Side-chain swaps in a minibinder against a Burkholderiaceae hydrolase

The target is an alpha/beta fold hydrolase from Burkholderiaceae, and the sequence used may be just one domain of it. Its site is a patch of helices and adjoining loops, where small hydrophobic residues, prolines and threonines mix with charged side chains.

Target sequence: MTHSSCPTGSATQENAAPTPLVLLGGTLCDHALWAPMLDADPGLRPVALPTPYADHKSAADATRALLHQLPARFAVLGFSLGGFVALELAAQAPERIAGLALVASNARADTPDNAPVRRAAFGAAREAGLARFVETTLWPQYVASHRRDDAALAATIGGMAVRVGLEAFADQVDIALTRVDSRPRLPAIRVPALIVSGDEDVLNPEDRQHELADGLPDAHWHVCARTGHFVPLEAPAQLGRVVREWLARIEGKRSA

Starting minibinder, 64 residues: SREKQVRKLFKFVVEHARKMKAKGYPEEEIRLFALLFFLSFNDTYGISKKEAEELADKVIEEIK

Predicted complex (target, then binder):
Amino acid sequence: MTHSSCPTGSATQENAAPTPLVLLGGTLCDHALWAPMLDADPGLRPVALPTPYADHKSAADATRALLHQLPARFAVLGFSLGGFVALELAAQAPERIAGLALVASNARADTPDNAPVRRAAFGAAREAGLARFVETTLWPQYVASHRRDDAALAATIGGMAVRVGLEAFADQVDIALTRVDSRPRLPAIRVPALIVSGDEDVLNPEDRQHELADGLPDAHWHVCARTGHFVPLEAPAQLGRVVREWLARIEGKRSA
Amino acid sequence: SREKQVRKLFKFVVEHARKMKAKGYPEEEIRLFALLFFLSFNDTYGISKKEAEELADKVIEEIK
Repeated sequence: MTHSSCPTGSATQENAAPTPLVLLGGTLCDHALWAPMLDADPGLRPVALPTPYADHKSAADATRALLHQLPARFAVLGFSLGGFVALELAAQAPERIAGLALVASNARADTPDNAPVRRAAFGAAREAGLARFVETTLWPQYVASHRRDDAALAATIGGMAVRVGLEAFADQVDIALTRVDSRPRLPAIRVPALIVSGDEDVLNPEDRQHELADGLPDAHWHVCARTGHFVPLEAPAQLGRVVREWLARIEGKRSA
Repeated sequence: SREKQVRKLFKFVVEHARKMKAKGYPEEEIRLFALLFFLSFNDTYGISKKEAEELADKVIEEIK
């Protein structure tokens, strides 16, 4: 069986430039999600930080819009909800994905029983305001046990939620609810993959990460100790290091 | 076991619910937190909607 492709340096200028990095944020996140990691590693330079996927009610819709704005080929990292969008990107436009990283995420569809619960949660957020809703309902699930009295971290996460706002949150609820089961898609994603999880993440526990690791043919899985769901804020230096290693794997495959 | 994991979840939820009560949050908000928390484990531990509602009610009783 012969390959039709020519693995030469036909795109020498593109091969000389680093692979563009795209960071996809999660529910109620903005650019502040990535600031600690990027501040700790000035050499790490993403070309785009898409959130909050406003005006899109599915991962597929958000993906189609993003593809018009993103480079021809890129490495994509998705945090939580952003992982659902990253998986759609890999399914819709596999030729554009140079590498896939999934941080505190999963490849599952939402369960049907979650729809009324998520909509009730949105109603509660609308009634109480996002800051109070995050503090009372979401914060207890978000961070490692030793961080639960960390007022600065809580203020960062709550501040992002307020800035993102209720309209975008409604769209993000719909993205979560309508996502497809991506587990059957994983074997076809053969690019260098990274899985990062916190060992105290109650939203995306270890079995979700095993599904990713077992399904992705070329994946490395890193577990951050004493870390909850918000890996980018709880373990930014660790995340930066494994992201750099992942990017190096991507560049190594380009050279070969 | 499933029973051990659900007991661990319950203790965690009660601990946070007590903090919420001490800060003066209404019972309805505390119950909603507990309900949403247990429901997030439907896939992991088989916590049904009915069971999550029962667990949330038990949390409210525990913190009275």

All structures and outcomes here are computed, so they describe the predicted quality of an interface and rest on no experiment. Each mutant carries a single swap in the binder and is compared with the working design, meaning the best sequence up to that point.

Ser40→Asn, in helix 2, leaves predicted binding unchanged. The asparagine hydrogen-bonds to the target's Gln141, but the starting design cannot be placed reliably on the target, so there are no serine contacts to compare. Ser40 stays.

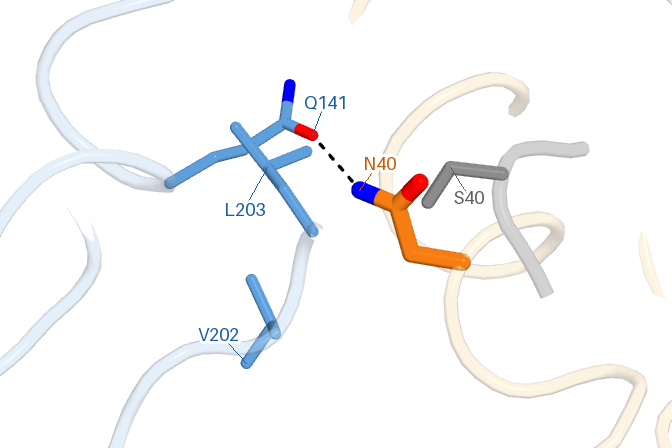
Ser40→Asn, with the old side chain in gray, the new one in orange and the target's Gln141, Val202 and Leu203 in blue. The close-ups each come from a single predicted structure, whose polar contacts are dashed; the description keeps to bonds found in a majority of the models.

His16→Leu, in helix 1, underperforms in silico. Leucine gives up the histidine ring's ability to hydrogen-bond, but neither version has a dependable pose, so no particular contact explains the drop. The histidine is kept.

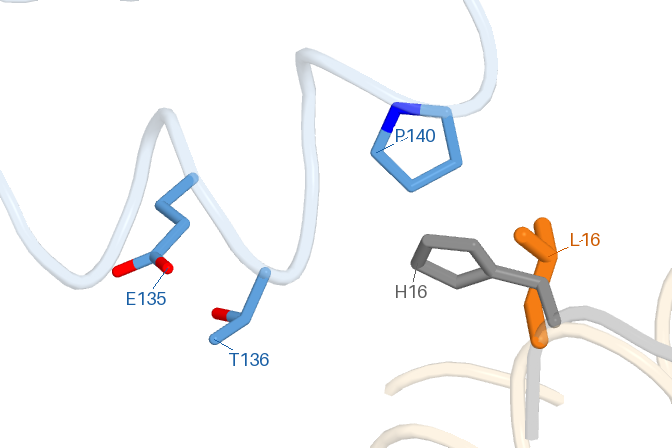
His16→Leu with the target's Glu135, Thr136 and Pro140.

With Phe41→Met, in helix 2, predicted binding is improved. The binder now takes a well-defined position, with Met41 resting against the target's Val202. A flexible hydrophobic chain may fit here more easily than a rigid ring. This mutant becomes the working design.

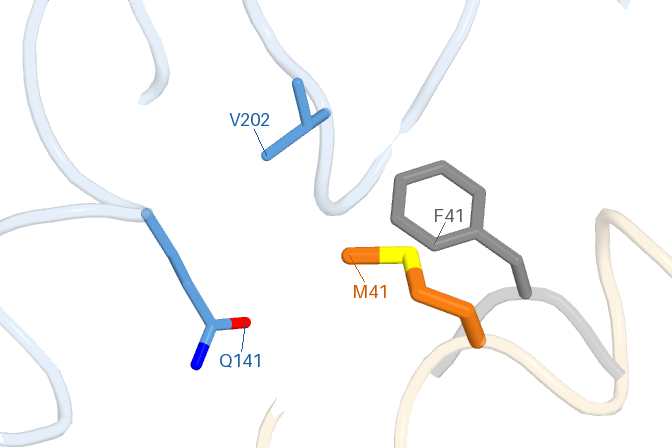
Phe41→Met with the target's Gln141 and Val202.

Glu29→Asn, also in helix 2, is expected to reduce affinity. The glutamate lies against the target's Arg132 and forms a salt bridge with it. With the shorter, neutral asparagine, the binder's placement becomes uncertain, which could reflect the loss of charge, reach or both.

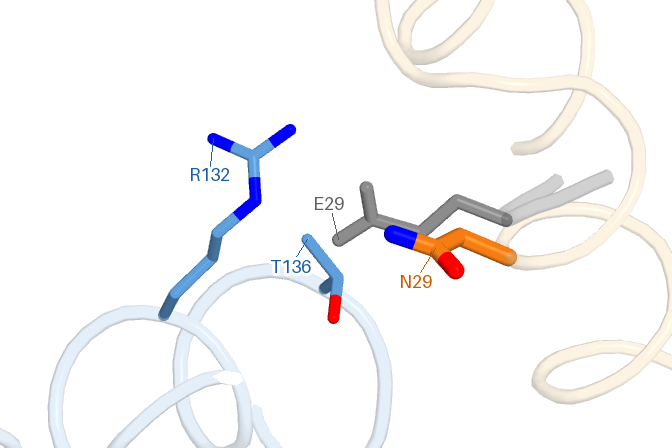
Glu29→Asn with the target's Arg132 and Thr136.

The Glu29→Gln mutant is predicted to bind more weakly than the working design. It too lacks a reliable pose. Glutamine keeps glutamate's length, so the likely problem in both mutants is the missing negative charge opposite the target's Arg132. Glu29 is retained.

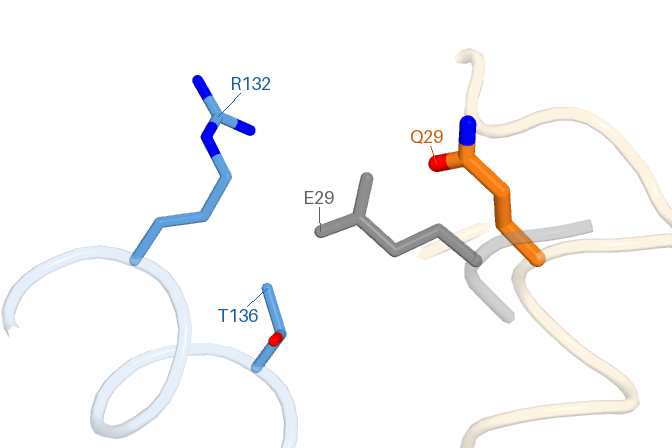
Glu29→Gln with the target's Arg132 and Thr136.

Glu15→Ala, in helix 1, makes no appreciable difference by the score. Neither side chain touches the target consistently, which probably explains the tolerance. Elsewhere, binder Thr44 gains contact with target Pro205 while binder Asp43 loses contact with target Thr111. The swap is not carried forward.

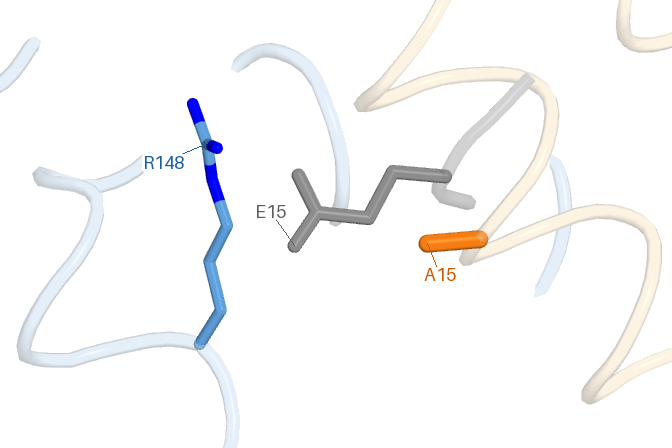
Glu15→Ala with the target's Arg148.

Phe33→Met, in helix 2, outperforms the working design in silico. The phenylalanine touches the target's Pro140, whereas methionine reaches both Pro140 and Thr137. The binder's His16, Phe37 and Thr44 also gain packing against target Trp139, Pro140 and Pro205, respectively, suggesting that the slimmer side chain lets the whole face settle better. Met33 joins Met41 in the working design.

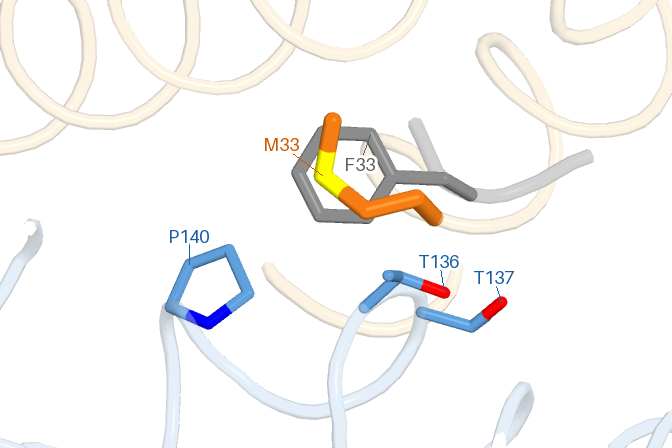
Phe33→Met with the target's Thr136, Thr137 and Pro140.

For Tyr25→Phe, in the loop between helices 1 and 2, predicted binding is essentially unchanged. Both rings lean on the target's Arg132 and Thr136, so the hydroxyl appears to add little in this design. Tyr25 remains.

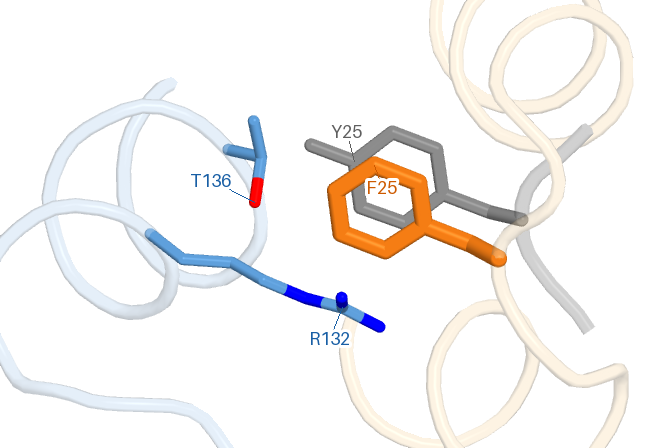
Tyr25→Phe with the target's Arg132 and Thr136.

Leu36→Asn, in helix 2, is inferior by the score. Leucine sits against the target's Ala121, while asparagine meets Thr137 instead. Binder His16 loses its packing with target Trp139, although binder Lys23 gains a salt bridge to Glu135 and binder Asp43 a backbone hydrogen bond to Arg208. Burying a small amide on this partly nonpolar surface probably costs more than it returns. Leucine stays.

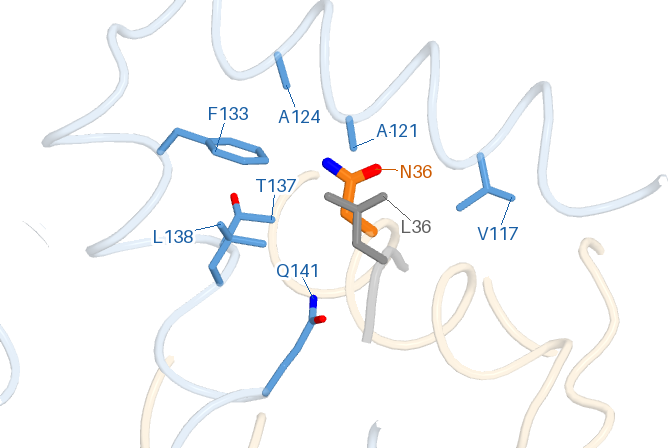
Leu36→Asn with nearby target residues including Val117, Ala121, Ala124 and Thr137.

His16→Asn reduces predicted binding. Histidine hydrogen-bonds to the backbone of the target's Thr136 and nestles against Trp139 and Pro140. Asparagine preserves the hydrogen bond and the proline contact but misses the tryptophan. Among other shifts, binder Met33 loses its packing. The ring seems to offer something that hydrogen bonding alone cannot replace, and His16 is kept.

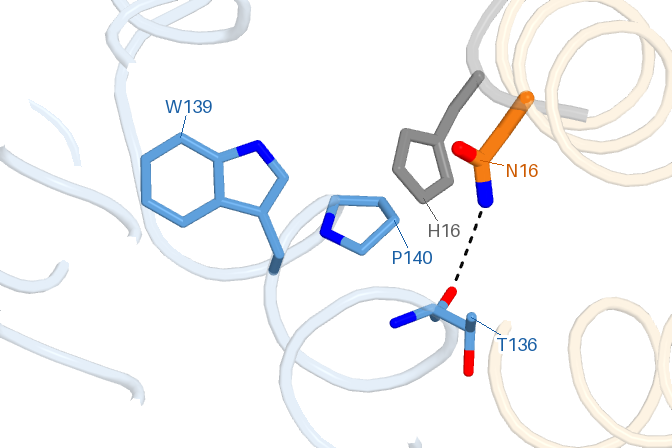
His16→Asn with the target's Thr136, Trp139 and Pro140.

Asp43→Glu, in the loop after helix 2, comes out about level in silico. Aspartate only grazes the target's Arg108, Thr111 and Arg208, whereas the longer glutamate forms salt bridges with both arginines and rests on the threonine. Lost hydration and side-chain freedom may cancel the benefit of those ion pairs. The working design keeps Asp43.

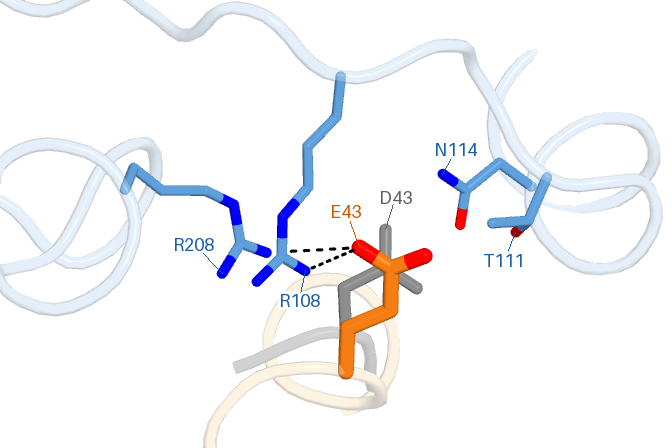
Asp43→Glu with the target's Arg108, Thr111, Asn114 and Arg208.

Leu36→Tyr is expected to leave affinity much as it is. Tyrosine trades leucine's contact with the target's Ala121 for Ala120, Ala124 and Thr137, and binder Glu15 and Lys23 pick up target Arg148 and Glu135, respectively. Taken with the asparagine result, this suggests that position 36 needs a sizeable nonpolar surface but tolerates different shapes. Leu36 remains.

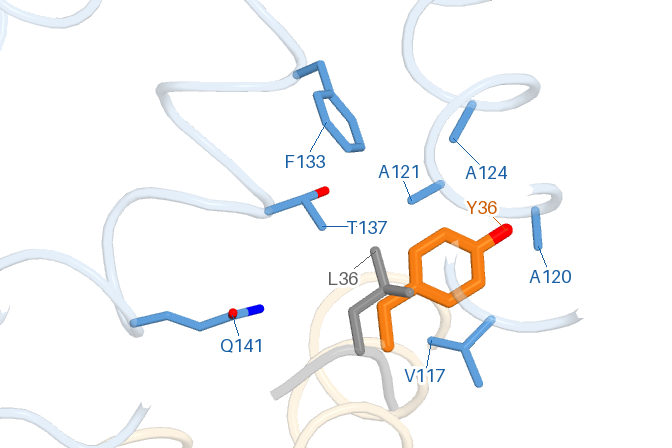
Leu36→Tyr with nearby target residues including Ala120, Ala121, Ala124 and Thr137.

With Phe12→Ile, in helix 1, the binder is predicted to bind far more tightly. Both side chains touch the target's Pro140 and Arg148, so the local contacts do not explain the jump. Elsewhere, binder His16 gains a hydrogen bond to the backbone of target Glu135, Lys23 forms a salt bridge with that same glutamate, and Leu36 reaches target Thr137, while Met33 loses its contacts with Thr137 and Pro140. The smaller isoleucine may allow helix 1 to seat better. Ile12 enters the working design.

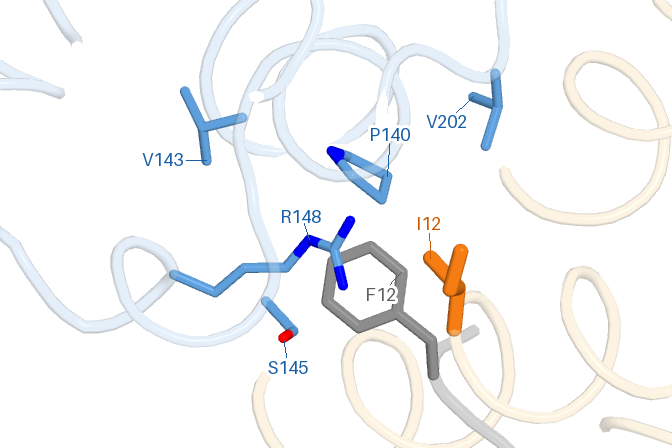
Phe12→Ile with the target's Pro140, Val143, Ser145, Arg148 and Val202.

Thr44→Trp, in the loop after helix 2, underperforms in silico. Threonine touches the target's Pro205, and tryptophan extends this to Asp207 and Arg208. However, binder Asp43 loses the salt bridges it now makes with target Arg108 and Arg208. It hydrogen-bonds to Thr111 and Asn114 instead, close to the target's like-charged Asp110. Binder Tyr45 also loses its hydrogen bond to the backbone of target Val202. The bulky indole apparently displaces its neighbours, and Thr44 stays.

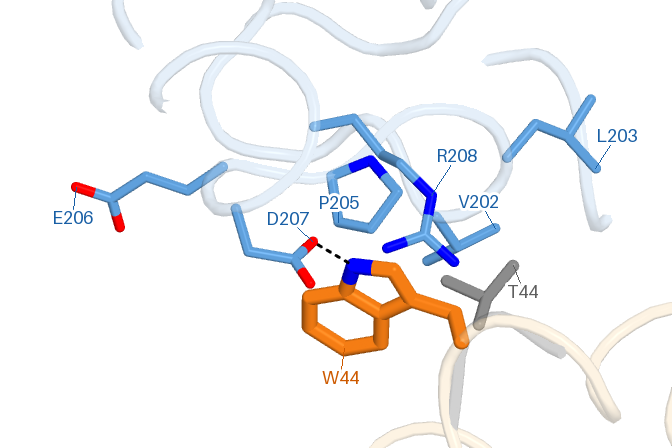
Thr44→Trp with nearby target residues including Val202, Pro205, Asp207 and Arg208.

After Lys23→Arg, in helix 1, predicted binding holds steady. Either residue forms a salt bridge with the target's Glu135, so the two positive groups seem interchangeable. Lys23 is retained.

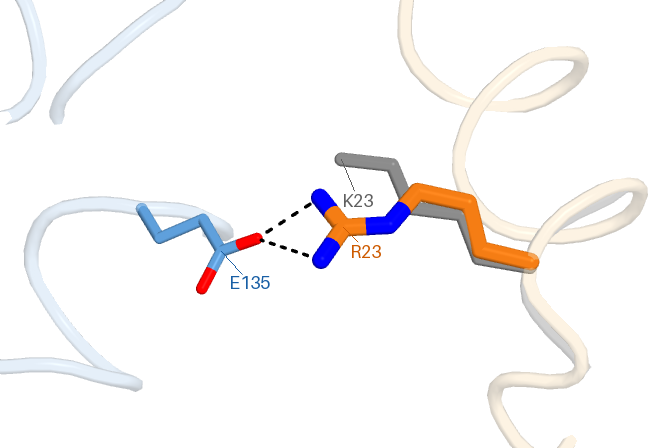
Lys23→Arg with the target's Glu135.

The best design overall combines Phe41→Met, Phe33→Met and Phe12→Ile, and by the score it is far superior to the start.

Final sequence: SREKQVRKLFKIVVEHARKMKAKGYPEEEIRLMALLFFLSMNDTYGISKKEAEELADKVIEEIK

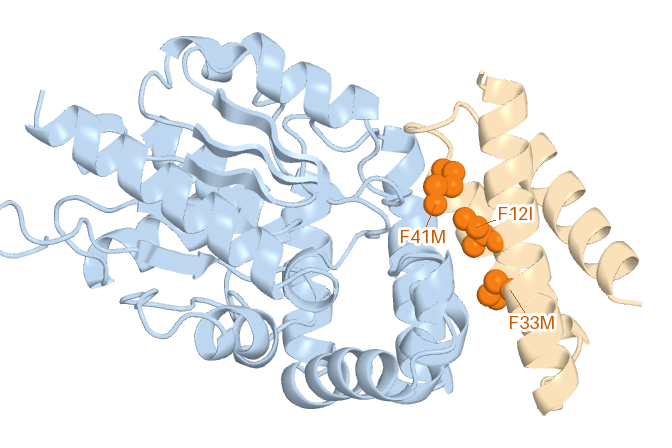
The final complex, with the target in pale blue, the binder in pale orange and its Ile12, Met33 and Met41 side chains as orange spheres.

Against this target, the predictions favor a largely hydrophobic binder face with polar partners in specific places. Ile12, His16 and Phe37 gather around the target's Pro140, with histidine supplying both ring packing and hydrogen bonds to the target backbone. Leu36 and Leu39 cover target Val117, Ala120 and Ala121, Met20 and Tyr25 meet target Thr136, and Leu9 and Tyr45 meet target Val202. At binder positions 12, 33 and 41, isoleucine, methionine and methionine, respectively, are preferred to phenylalanine. Neither methionine keeps a steady target contact in the final model, so their benefit may lie in relieving crowding.

The predictions also favor a negative charge at position 29 facing target Arg132, and accept either lysine or arginine at 23 facing Glu135. Binder Lys19 pairs with target Asp149, and either acid at 43 suits Arg108 and Arg208. They argue against neutralizing Glu29, replacing His16 with leucine or asparagine, putting a small polar residue at 36, or crowding the loop with tryptophan at 44.